Fitting a nanobody to a hydrophobic face of a BrnT toxin

A protein surface rich in methionine, branched and aromatic side chains offers plenty to bury, but a binder must match its shape and accommodate the polar backbone along its edges. This was the problem posed by a patch of strands, loops and a little helix on the target, a BrnT family toxin. All structures and effects on binding described here came from computational prediction, not from laboratory measurement.

Target sequence: MIVFDPDKDAANIAKHGVSLSRAGDMQMDEALIEVDDRFDYGEPRWIAYGELDERLHVLAFTLRGGSVRAISLRKANDREQRYVEDQRRVGSADRALSRRR

Starting nanobody: QVQLQESGGGLVQPGGSLRLSCAASGFTTNAAIQSWVRQAPGEGREWVSSILVNGSYTYYADSVKGRFTIARDNVKNTLYLLMDSLKSDDTAVYYCARYDFDDWTESWGQGTQVTVSS

Residues were numbered sequentially along each chain, without an antibody numbering scheme. Initially, the binder's I33, S50 and L52 gathered around target W46, while its CDR3 loop laid Y99, F101 and W104 across the neighboring surface. Each variant was made from the incumbent, the best design up to that point.

Variant S35Y/T105P showed a large predicted loss in affinity. Binder S35 in CDR1 had only grazed target L63, as T105 in CDR3 had target M1. The variant could not be placed reliably, so crowding by tyrosine and backbone restriction by proline both remained possible causes.

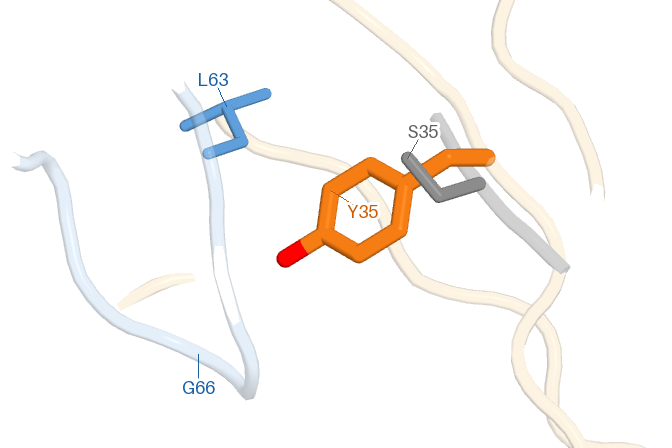
Binder mutation S35Y near target L63 and G66, with the old side chain gray, the new one orange and target residues blue. Each close-up shows one of several predicted models, with close polar atoms joined by dashes; the description keeps to bonds found in a majority of the models.

A31V/Y57V was predicted to be favorable and became the incumbent. In CDR1, valine 31 turned a glancing contact with target M28 into close packing. In CDR2, valine 57 settled against target V35, where tyrosine had found no stable partner. Compact hydrophobic groups plausibly suited both spots, but neither mutation could be credited alone.

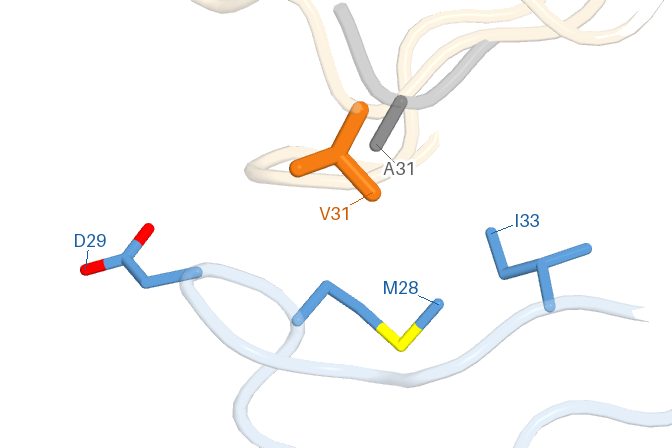
Binder mutation A31V near target M28, D29 and I33.

The Y99A variant was modelled to bind more strongly than the incumbent and replaced it. Alanine kept this CDR3 position's contact with target L63. Binder D103 gained a backbone hydrogen bond with target M1, binder W104 packed against that methionine, and binder E106 bonded to the backbone of target G66. Removing the ring apparently let the loop seat better.

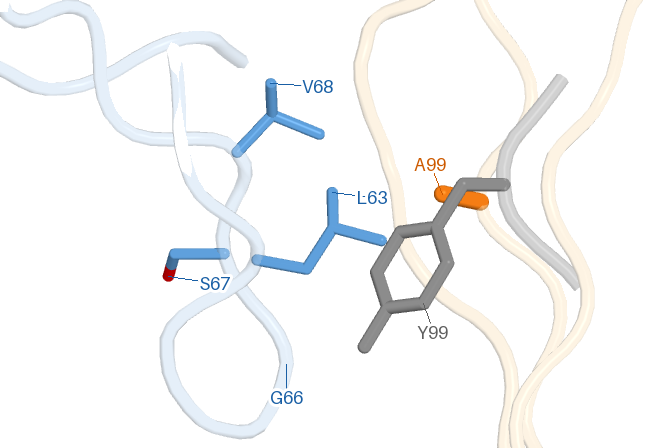
Binder mutation Y99A near target L63, G66, S67 and V68.

Built from this incumbent, D102L was the weaker binder in prediction. Neither side chain held a lasting contact from this CDR3 position. Among several shifts elsewhere, binder W104 lost its hydrogen bond to target G24. An indirect effect on loop shape was possible, though the local contacts offered no explanation.

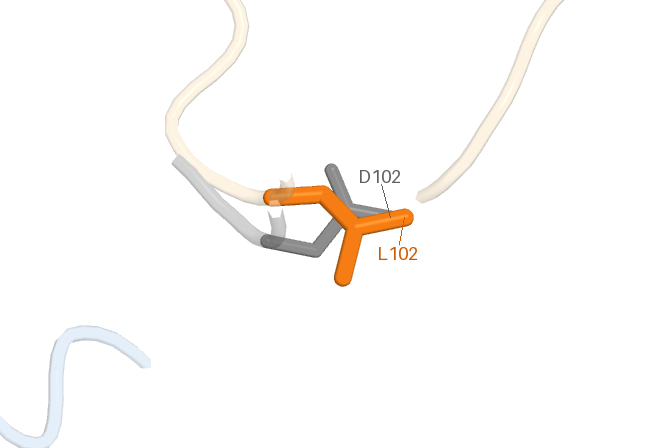
Binder mutation D102L, with no target residue close enough to be drawn.

Variant E106G gave a computed loss in affinity. The CDR3 glutamate had both packed against target G66 and hydrogen-bonded to its backbone. Glycine made a bond through its own backbone but lost the packing, and its flexibility may also have loosened the loop.

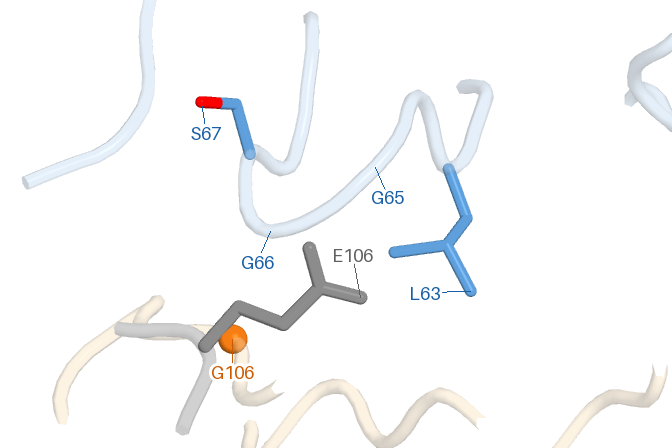
Binder mutation E106G near target L63, G65, G66 and S67.

V31Y/I33Y was predicted to be highly unfavorable. In the incumbent, binder V31 rested on target D29, and binder I33 fitted against target W46, F61 and L63. With both tyrosines in CDR1, no dependable binding arrangement emerged. Excess bulk was a likely cause, but either mutation could have been responsible.

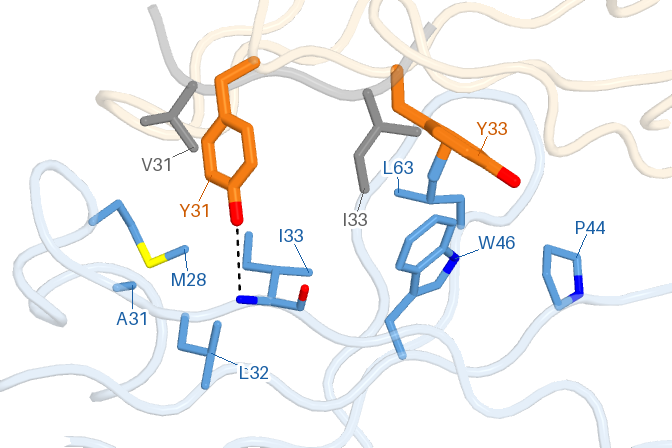
Binder mutations V31Y/I33Y near target M28, A31, L32, I33, P44, W46 and L63.

The W104M variant was expected to bind far less strongly than the incumbent. This CDR3 tryptophan had nestled among target M1, I2, A23, G24, M28, L59 and V68, and hydrogen-bonded to the G24 backbone. Methionine preserved the backbone bond with M1 but packed against only I2 and M28. A slender hydrophobic chain seemed a poor substitute for the broad ring and its NH donor.

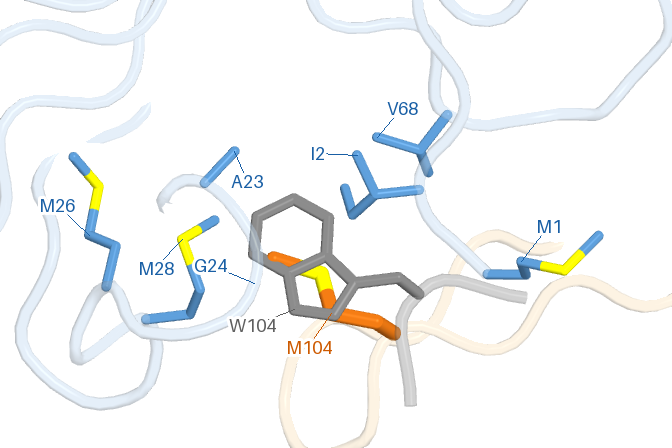
Binder mutation W104M near target M1, I2, A23, G24, M26, M28 and V68.

S50T, made from the same incumbent, was by far the weaker binder in the model. The CDR2 serine had sat against target W46, whereas threonine scarcely reached it, and binder I33 lost contact with target F61. The added methyl group may have disturbed a close fit.

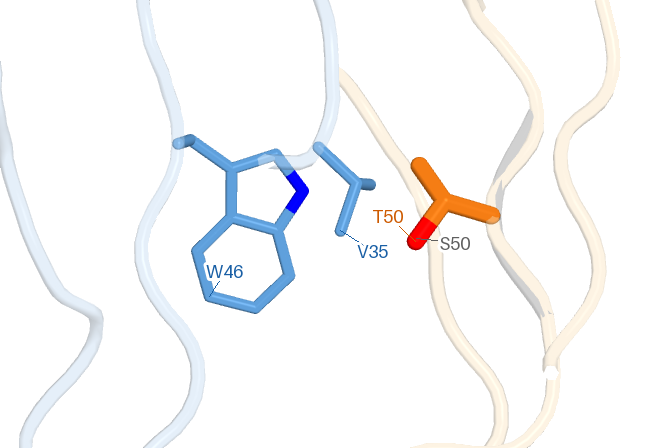
Binder mutation S50T near target V35 and W46, with the old binder laid onto the new pose.

Variant F101I brought a predicted loss in affinity. Phenylalanine in CDR3 had spanned target M28, F61 and V68, while isoleucine retained only M28. Binder W104 picked up target F61 but lost its bond to target G24, suggesting that the ring at 101 both covered hydrophobic surface and helped position the tryptophan.

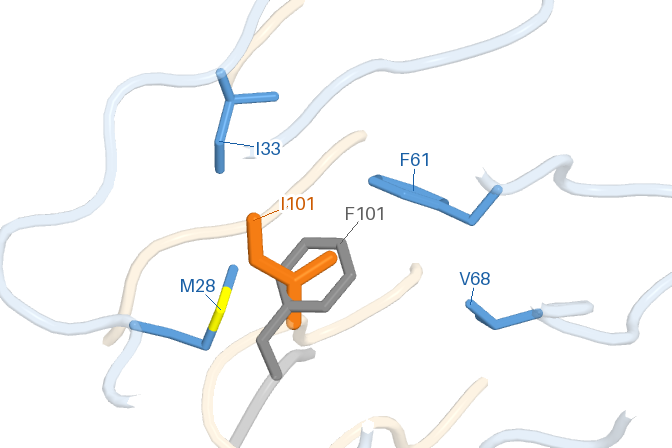
Binder mutation F101I near target M28, I33, F61 and V68.

W104G was computed to be strongly unfavorable. All the tryptophan's packing disappeared, along with its hydrogen bonds to target M1 and G24. Glycine formed a backbone bond with target V68 instead, which apparently fell well short of replacing them.

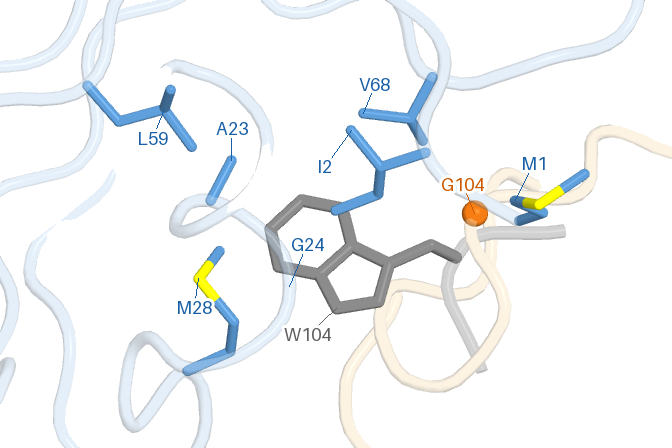
Binder mutation W104G near target M1, I2, A23, G24, M28, L59 and V68.

The N54R/W104G variant was predicted to bind about as strongly as the incumbent, which was retained. Glycine again offered only a backbone bond to target V68. In CDR2, however, arginine hydrogen-bonded to the backbone of target D29, where asparagine had made no consistent contact. Comparison with W104G alone implied that N54R offset a large penalty, showing how a neutral result can conceal opposing effects.

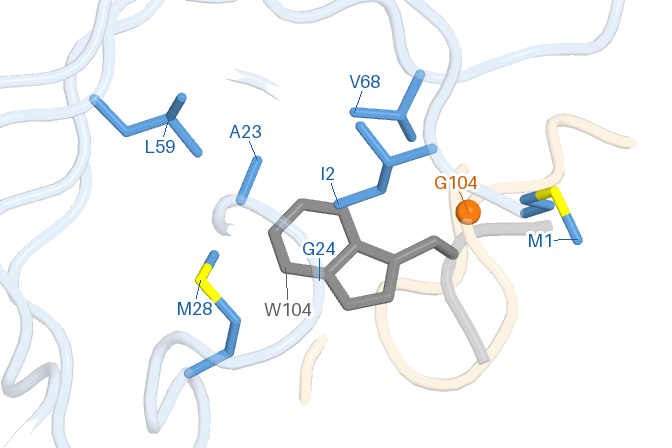
Binder mutation W104G in the N54R/W104G variant, near target M1, I2, A23, G24, M28, L59 and V68.

Built from the incumbent, V31D was neither clearly stronger nor weaker in prediction and was not kept. Aspartate lay against target D29 as valine had, while binder N54 gained a bond to that residue's backbone. The new bond may have balanced any cost of bringing like charges together.

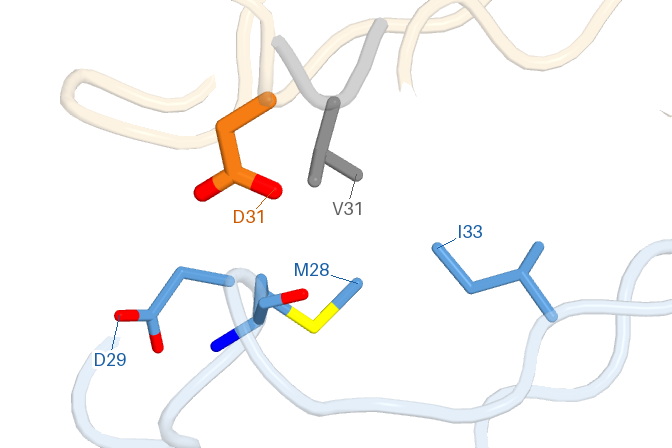
Binder mutation V31D near target M28, D29 and I33.

Variant Y59D showed a modelled loss in affinity. The CDR2 tyrosine had covered target V35 and P44, but aspartate reached only V35, and binder S50 lost its packing against target W46. A short, charged group probably suited this nonpolar patch less well than a ring.

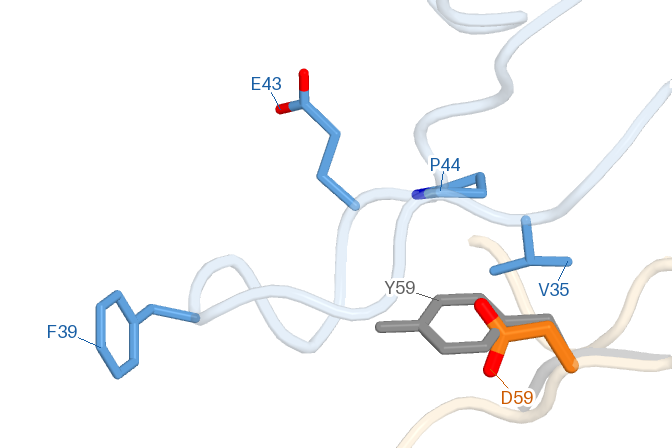
Binder mutation Y59D near target V35, F39, E43 and P44.

I33F was predicted to be very unfavorable. The CDR1 phenylalanine kept the contacts with target W46, F61 and L63 and even added the target's own I33. Yet binder A99 parted from target L63, and binder W104 from target L59. The larger residue may have gained local contact at the expense of the overall fit.

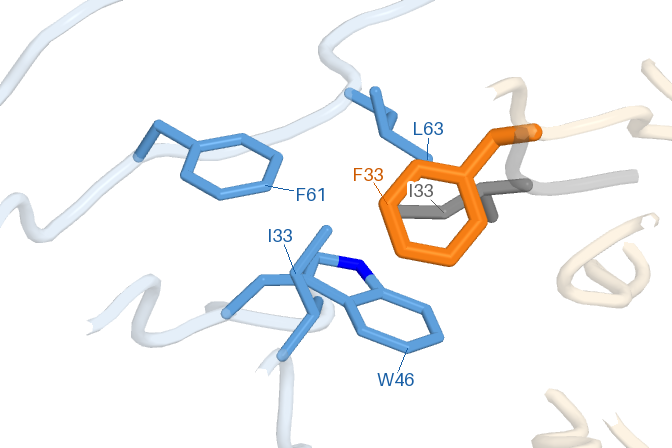
Binder mutation I33F near target I33, W46, F61 and L63.

The N54R variant was computed to bind more strongly than the incumbent and took its place. With binder W104 present, arginine hydrogen-bonded to the backbones of target D29 and A31, while binder V31 and F101 regained packing against target M28 and I33, respectively. Arginine's length and donor groups likely let it engage a loop that asparagine held at best inconsistently.

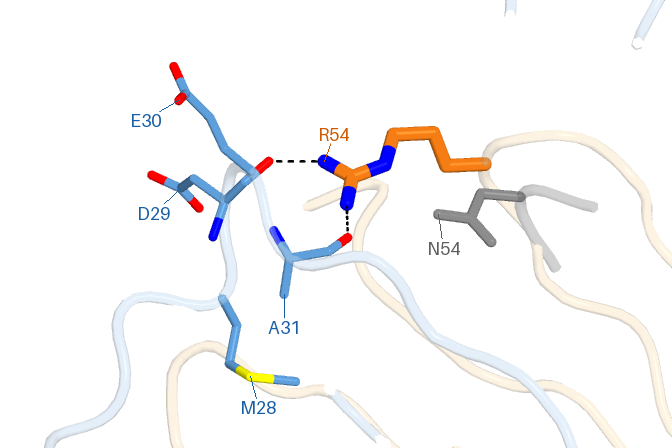
Binder mutation N54R near target M28, D29, E30 and A31.

A99Y, built from the new incumbent, was the weaker predicted binder. Restoring tyrosine added contacts with target G66 and V68, but erased the very interactions that binder D103, W104 and E106 had gained with alanine. This reversal supported the inference that a small residue here helped the rest of CDR3 settle.

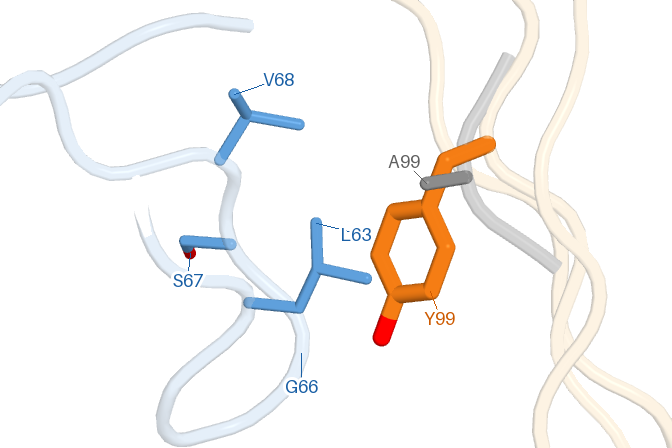
Binder mutation A99Y near target L63, G66, S67 and V68.

Variant W104F produced a large computed loss in affinity. Phenylalanine preserved the backbone bond with target M1 and most of the packing, but missed target L59 and could not donate the hydrogen bond to target G24. Aromatic character alone therefore seemed insufficient without tryptophan's reach and ring NH.

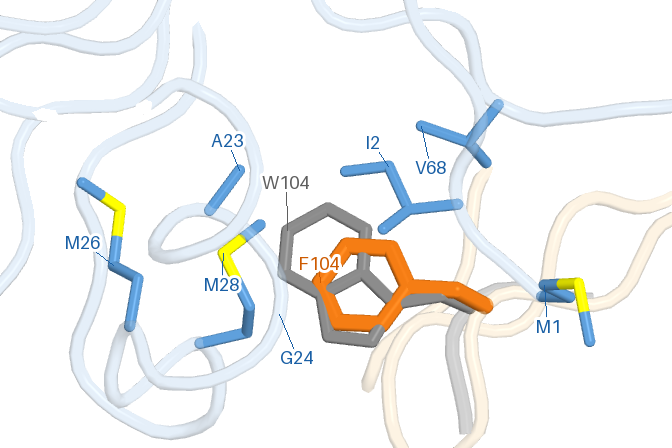
Binder mutation W104F near target M1, I2, A23, G24, M26, M28 and V68.

The best design overall carried A31V/N54R/Y57V/Y99A. It was predicted to bind far better than the starting nanobody, with moderate confidence in the modelled interface.

Final sequence: QVQLQESGGGLVQPGGSLRLSCAASGFTTNVAIQSWVRQAPGEGREWVSSILVRGSVTYYADSVKGRFTIARDNVKNTLYLLMDSLKSDDTAVYYCARADFDDWTESWGQGTQVTVSS

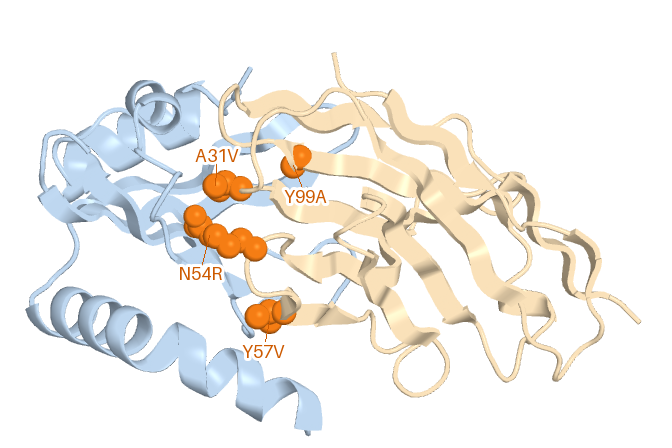
The whole final complex, with the target pale blue, the binder pale orange and side chains that differ from the start as orange spheres.

Against this target, the predictions favored a closely fitted hydrophobic center bordered by hydrogen bonds to the target's backbone. On the binder, that meant tryptophan at 104, phenylalanine at 101, isoleucine at 33 and tyrosine at 59, with arginine at 54 and glutamate at 106 engaging the target's loops. Small residues were preferred at 99 and 50, alanine and serine respectively, and aspartate fared better than leucine at 102 despite making no steady contact. The valines at 31 and 57 helped as a pair, although 31 tolerated aspartate and 57 was not among the final contacts. The predictions argued against adding bulk at 33, 50 or 99, trimming the rings at 59, 101 or 104, and assuming that more contact at one position improves the whole interface.